Substitutions in a minibinder against a bacterial SCP2 domain-containing protein

The target was a bacterial SCP2 domain-containing protein, modelled with this sequence: MAVQFLSDEFMTQATAQLNNSDAFKTAISGLTLDVQFIVTDVPDGDTINYALTIADGNAEMSLTTLPDFDASITSAYETATSISRGELNTQMAFMTGKIKIGGNPSKLIMHQNVFVEFANALKTMDVEYAA

Its site was a largely helical surface with exposed hydrophobic side chains. The starting design was an 80-residue minibinder: DDFEIEEMDPEGQRIVLKFIIESGIYIIREFKKKGVDPDNPDVRLVRARAKRFLKRRKGLPSDPELKELYDELVEIIKNN

Predicted starting complex, target first:
């Protein structure tokens, strides 16, 4: 059965996929990076806040609002689903204004390879989307 | 809305500027290479963002590497 995009089970499965990916684990070696994601315009739902926390060679995805973070990424639900499906390139999403970066954008940009391997690690998940 | 790049430290400004300019160059070239219709909304949005960014470049870092990237982006905007 597919896991619902951005559900609690999605976070659990995504965390496992990230920490089982050799390429991702190499990319985060020695990195401390806390990213807050904010997903708006969720069909029939409240804004979804989730975080990617990276430290000590490990990563965790969780449904939470961090008290402090290095950077934030804000997008509409439709944009987030398009990126997750591989239908919208994240660089394109940024340049067309479909994602907004807050906090310390240079820290995210310095570590773009982390997000490439993030996406690669999650490709095998069977995900169900609203609408 | 674009980043408030002017409020970053100089190294952060350089990193963000390089990323934005290189992204604009790459994406506009890819649109042309793949034959994407110039009236496509994404083409228009990327070009508009690039143009707005070029208007702001005064007061931002302009070392030789960034200058070459600025010049390349200007040419791509004019010719595509």
């Amino acid at each position: 059965m597919a896991v619902q995009f951005l559900s609690d089970e999605f976070m659990t499965q995504a965390t496992a996929q990230l920490n089982n990916s050799d390429a991702f684990k190499t990319a985060i070696s020695g990195l401390t990076l806390d990213v807050q994601f904010i997903v708006t315009d969720v069909p029939d739902g409240d804004t979804i806040n989730y975080a990617l926390t990276i430290a000590d060679g490990n990563a965790e995805m969780s449904l939470t609002t961090l008290p402090d973070f290095d950077a934030s990424i804000t997008s509409a639900y439709e944009t987030a689903t398009s990126i997750s499906r591989g239908e919208l390139n994240t660089q394109m999403a940024f340049m067309t204004g479909k994602i907004k970066i807050g906090g310390n954008p240079s820290k995210l940009i310095m570590h773009q390879n982390v997000f490439v391997e993030f996406a690669n690690a999650l490709k095998t998940m069977d995900v169900e989307y609203a609408a | 809305d674009d980043f408030e790049i002017e409020e970053m430290d100089p190294e952060g400004q350089r990193i963000v500027l390089k990323f934005i300019i290189e992204s604009g160059i790459y994406i506009i070239r890819e649109f042309k290479k793949k034959g994407v219709d110039p009236d496509n909304p994404d083409v228009r949005l990327v070009r508009a963002r690039a143009k707005r960014f070029l208007k702001r470049r005064k007061g931002l870092p302009s070392d030789p590497e960034l200058k070459e990237l600025y010049d390349e982006l200007v040419e791509i905007i004019k010719n595509n």

All structures of the target with its binder were computational models, and every outcome was predicted from them rather than measured. The binder met the site, which lay between target N89 and Q112, through its N-terminal loop and first two helices. Each variant was made from the running best, initially the starting design, and compared with it.

In D1E/G24F/R49I, the replaced D1 and G24 had grazed target K100 and M95, respectively, while R49 in helix 2 had rested on M95 and hydrogen-bonded to the F94 backbone. The variant came out far behind in the prediction. F24 lay against M95 and I49 against T96, but the backbone bond was gone. Its loss, or crowding at position 24, may have been responsible.

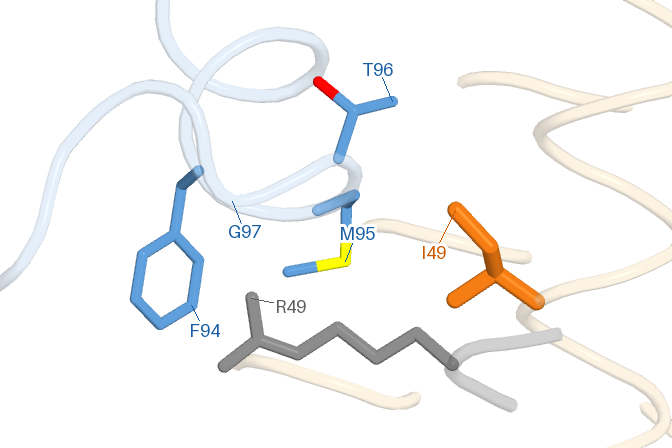
R49I near target F94, M95, T96 and G97, with the old side chain gray, the new one orange and target residues blue. Throughout, dashed lines are the polar contacts of just the one model drawn; a bond that most other predictions lack is treated as absent in the text.

I15V/F31M/V46D altered I15, which lay against target S106, I109 and M110, along with F31 on M92 and V46 on M95. It was predicted to weaken binding greatly. No reliable pose emerged, although a carboxylate beside hydrophobic M95 was a plausible liability.

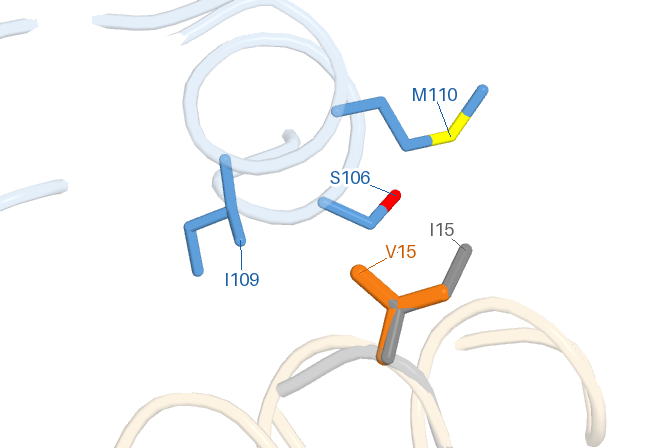
I15V with target S106, I109 and M110.

S23G/I27L/R49E replaced S23, which hydrogen-bonded to target Q91, I27, which touched Q91, M92 and M95, and the backbone-binding R49. This variant was expected to be a much weaker binder and could not be placed with confidence. Removing two hydrogen-bonding side chains may have contributed.

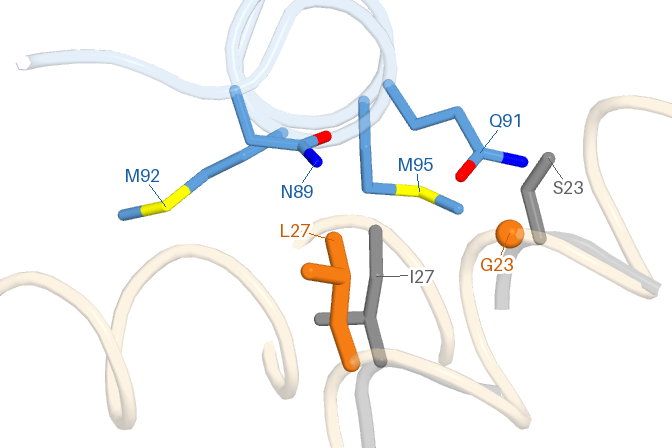
I27L and S23G with target N89, Q91, M92 and M95.

G24W/F31I changed helix 1 where it skimmed target M95 and covered M92. The prediction put it far behind. W24 reached M95, but I31 scarcely met M92 and binder I27 lost its packing against M95, suggesting that the bulky indole displaced its neighbours.

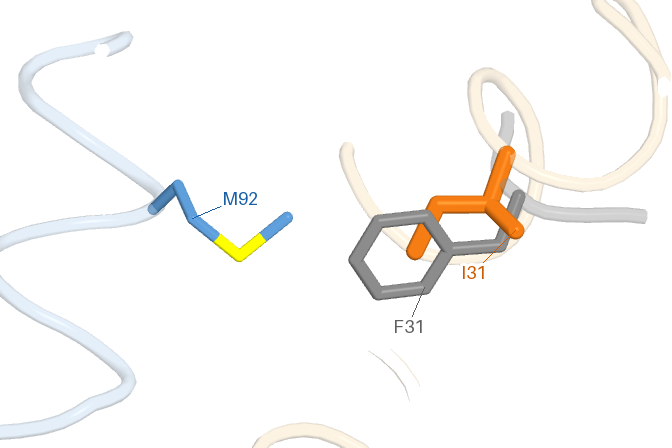
F31I beside target M92.

F19L/G24P replaced the ring nestled against target F94, I109 and Q112, and the glycine near M95. Much weaker binding was predicted, with no dependable pose. Proline probably disrupted helix 1, and leucine may have filled the ring's space poorly.

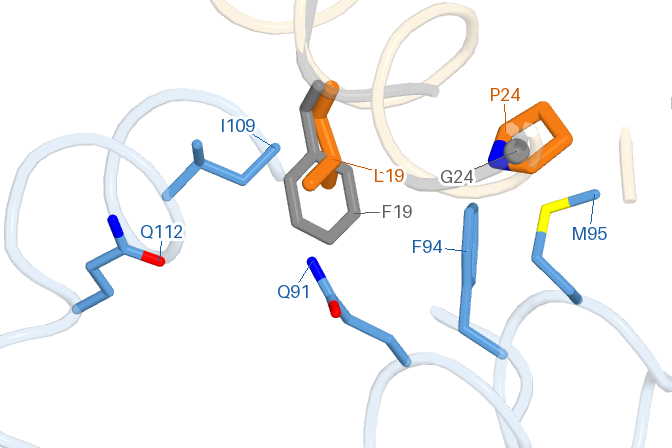
F19L and G24P with target Q91, F94, M95, I109 and Q112.

In G24A/Y26F/F53I, the original G24 and Y26 had only brushed target M95 and Q91, and F53 in helix 2 had no steady target contact. The variant came out ahead in the prediction and became the running best. Its essentially unchanged contacts did not explain the gain. Alanine may have steadied helix 1, but its effect was not isolated.

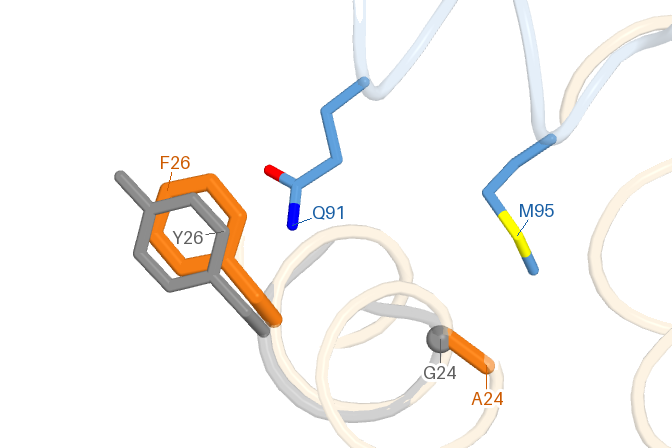
Y26F and G24A with target Q91 and M95.

K18E/F26Y reversed a charge that made no stable contact with the target and restored tyrosine where F26 grazed target Q91. Predicted binding was about the same, and neither substitution was kept. E18 stayed off the interface and Y26 at its margin, suggesting that the hydroxyl at position 26 mattered little.

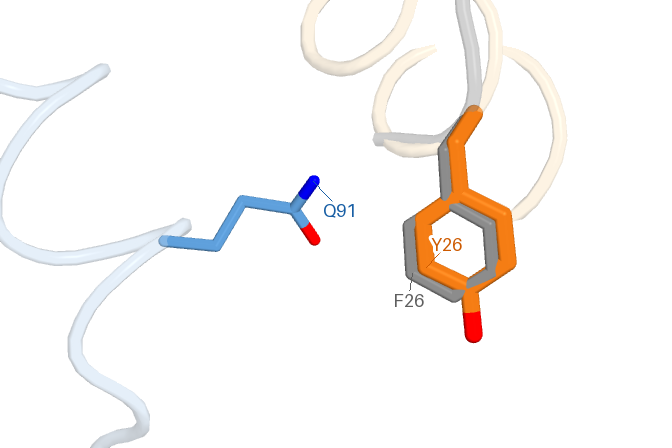
F26Y beside target Q91.

V16Q/I20L altered helix 1 where V16 sat on target P105 and S106, and I20 on F94 and M95. The pair was predicted to weaken binding sharply. Q16 made only glancing contacts, L20 kept F94 alone, and binder loop residues F3 and M8 came away from P105. A polar amide probably suited this hydrophobic patch poorly.

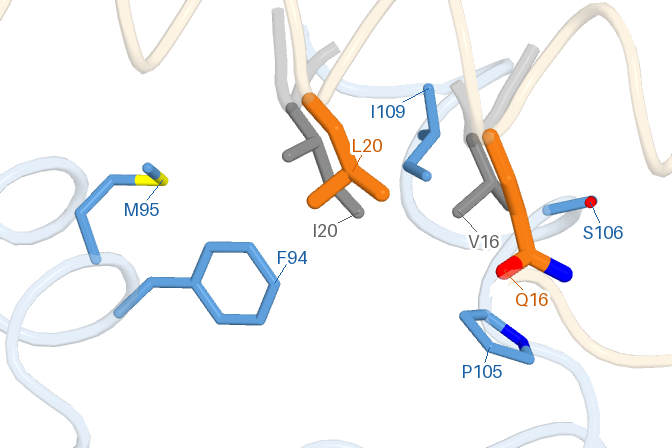
V16Q and I20L with target F94, M95, P105, S106 and I109.

G12K/I15L/F19L changed G12, which skimmed target S106, and I15 and F19, which shared target I109. It fell far behind in the prediction. K12 found no steady partner, L15 lost I109, L19 lost Q112, and binder M8 and V16 left P105. Side-chain shape, beyond hydrophobicity alone, appeared to matter here.

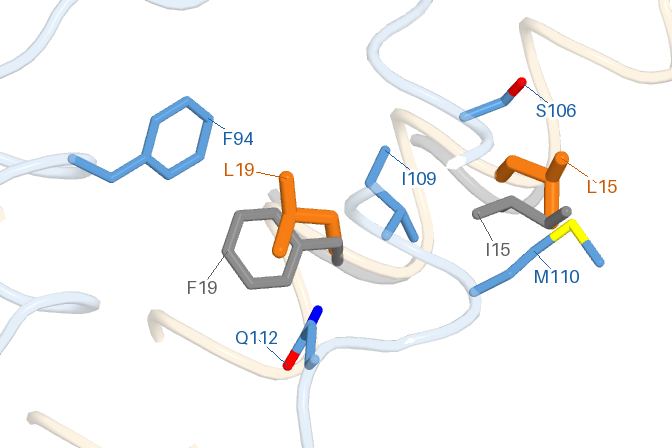
F19L and I15L with target F94, S106, I109, M110 and Q112.

F3M/I20V replaced the loop residue lying on target F94, I101 and P105, and shortened the one on F94 and M95. The prediction was roughly level, so the running best stood. M3 gave up I101 while V20 kept both partners, suggesting some tolerance for other hydrophobic residues.

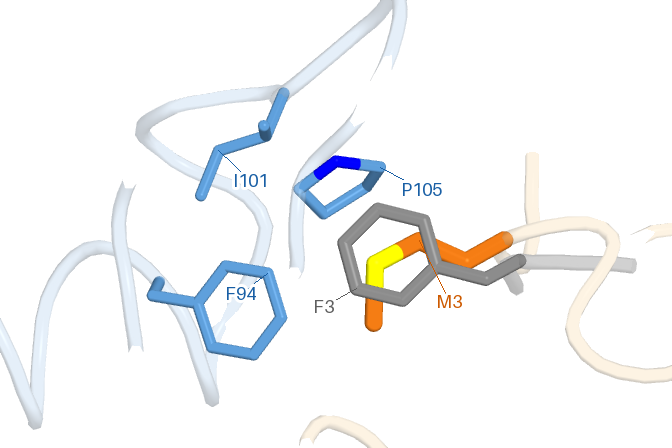
F3M with target F94, I101 and P105.

F19Y/F31L/D42Q altered the rings on target F94 and M92, along with D42, which touched T96 and formed a salt bridge with K98. Binding was expected to be about as strong as before, and the variant was not retained. Y19 preserved the ring's contacts, L31 only brushed M92, and Q42 kept T96 without the salt bridge, which therefore seemed dispensable in this combination.

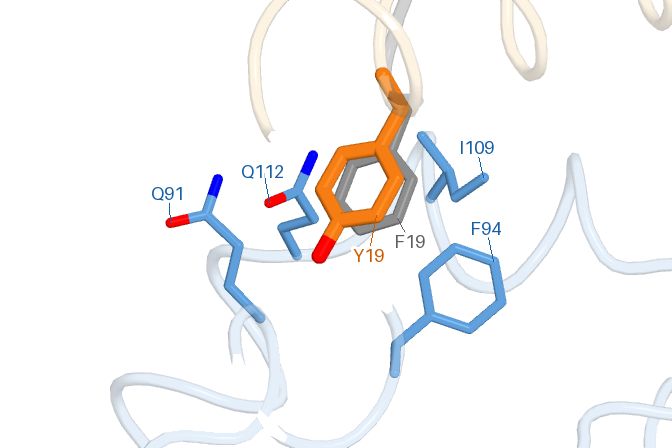
F19Y with target Q91, F94, I109 and Q112.

I15Y/V46I enlarged the residue spanning target S106, I109 and M110, and the helix 2 valine on M95. The result was expected to be a weaker binder. Y15 retained only M110, and although I46 added T96, binder V16 lost P105 and R49 lost its bond to F94. The larger side chains may have shifted the binder on the site.

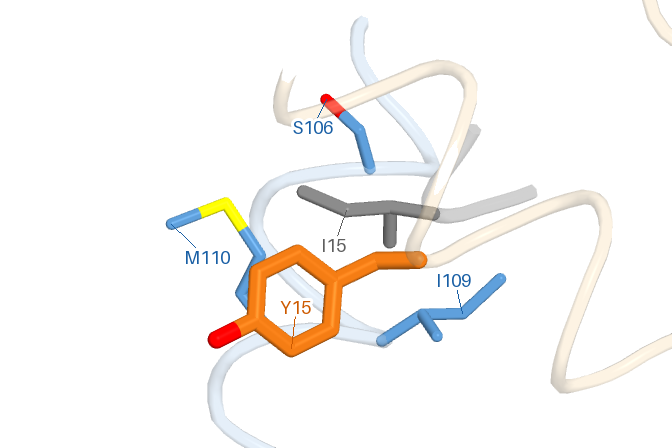
I15Y with target S106, I109 and M110.

F19W/D42Y enlarged the ring against target F94, I109 and Q112 and replaced the salt-bridge partner of K98. It came out far behind in the prediction. W19 nevertheless hydrogen-bonded to Q112 and Y42 to K98, so the contacts offered no clear explanation. The added bulk may have been hard to accommodate.

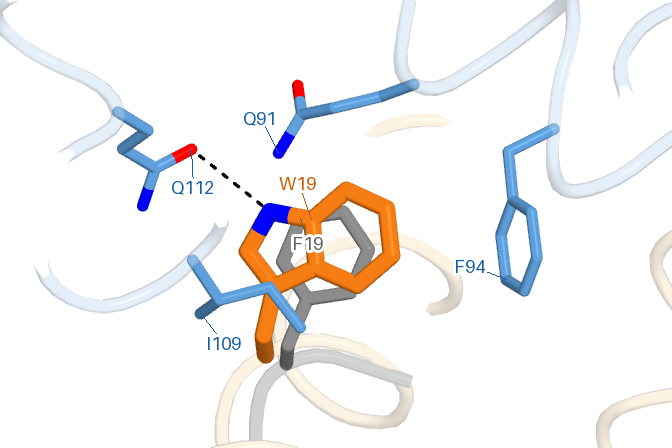
F19W with target Q91, F94, I109 and Q112.

G12S/I27A changed the glycine bordering target S106 and the isoleucine on Q91, M92 and M95. It was predicted to strengthen binding, and both substitutions were carried forward. S12 hydrogen-bonded to S106, and A27 kept M92 and M95. Binder I20 lost M95, but A24, F26 and E30 settled onto target M95, N89 and M92, respectively. The new bond, closer seating of helix 1, or both could have accounted for the gain.

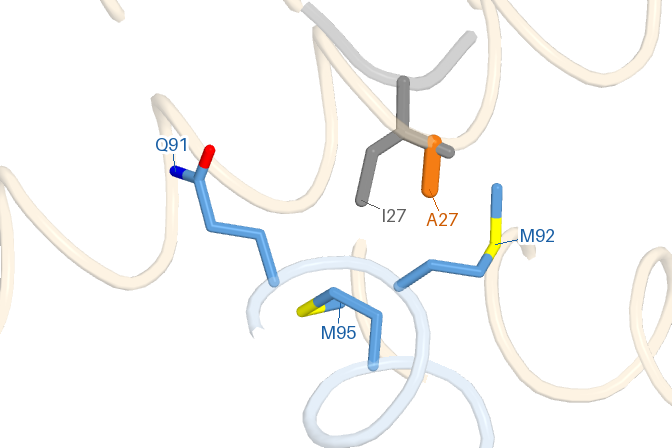
I27A with target Q91, M92 and M95.

S23D/L45A/R49L replaced S23 on target Q91 and M95, L45 on T96, and R49, which by now hydrogen-bonded to the backbones of both F94 and M95. A much weaker binder was expected. D23 and A45 kept their partners, but L49 merely touched M95, and binder A24, F26 and A27 lost packing. Loss of the arginine's backbone bonds was a likely contributor.

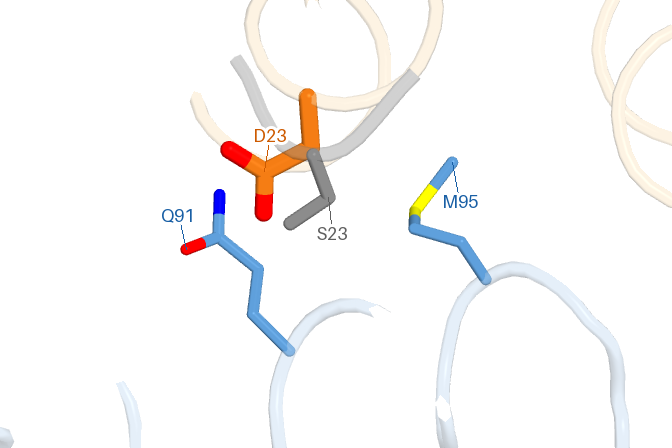
S23D with target Q91 and M95.

A27L/D42N enlarged the alanine on target M92 and M95 and neutralised the aspartate paired with K98. It came out behind in the prediction. L27 added Q91 and N42 added M92, but the salt bridge disappeared, as did the recently gained packing of binder A24, F26 and E30. This fitted the idea that bulk at position 27 held the helix away.

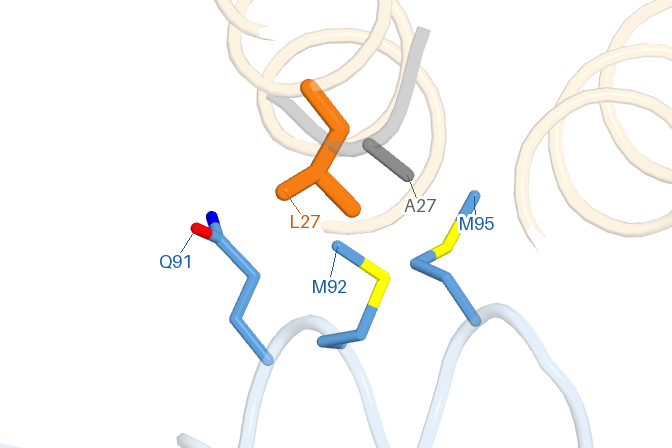
A27L with target Q91, M92 and M95.

I20F/A24I/A27F enlarged I20 on target F94, A24 on M95, and A27 on M92 and M95. Together these were predicted to weaken binding greatly. F20 added M95 and F27 added Q91, but I24 scarcely reached M95, and binder F26, E30 and V46 lost contacts. Overfilling around M95 was the likely cause.

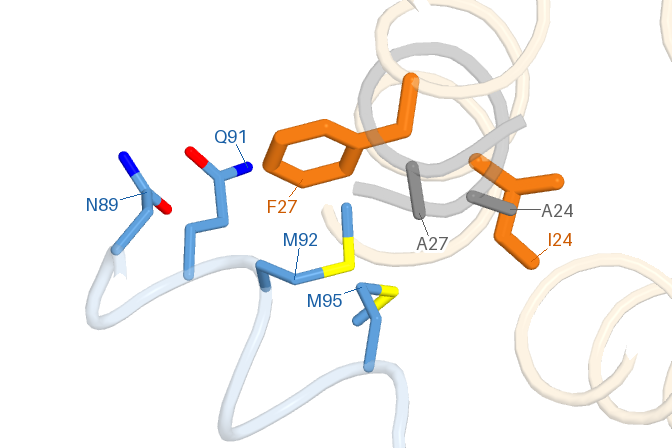
A27F and A24I with target N89, Q91, M92 and M95.

The best design overall carried G12S/G24A/Y26F/I27A/F53I. It came out far ahead of the starting design in the prediction, with a confidently modelled interface. Its sequence was: DDFEIEEMDPESQRIVLKFIIESAIFAIREFKKKGVDPDNPDVRLVRARAKRILKRRKGLPSDPELKELYDELVEIIKNN

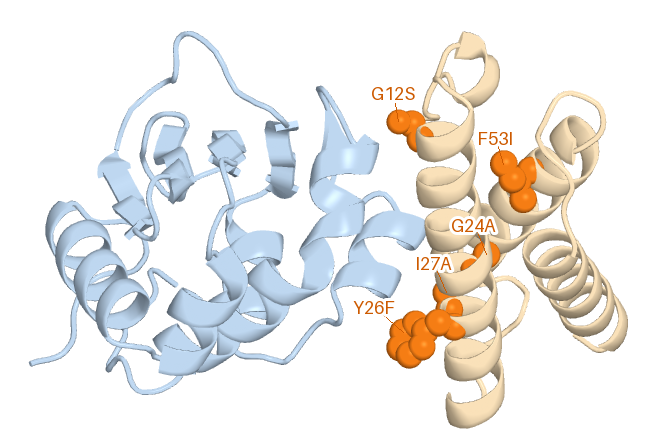
The whole final complex, with the target pale blue, the binder pale orange and side chains that differ from the start as orange spheres.

Overall, the predictions favored a close hydrophobic fit over target F94, M95, P105 and I109, although substitutions were always combined, so individual preferences remained inferences. Binder I15, V16 and F19 carried much of that fit, with β-branched residues suited to positions 15 and 16, phenylalanine or tyrosine to 19, and some hydrophobic variation tolerated at 3 and 20. Alanine was favored at 24 and 27, facing target M95. The preferred polar contacts were binder R49 to the F94 and M95 backbone, S23 to Q91 and S12 to S106, while the D42 salt bridge appeared less important. The predictions argued against replacing R49, reshaping I15, placing bulky residues at 24 or 27, introducing proline into helix 1, using leucine or tryptophan at 19, or putting polar side chains at 16 or 46.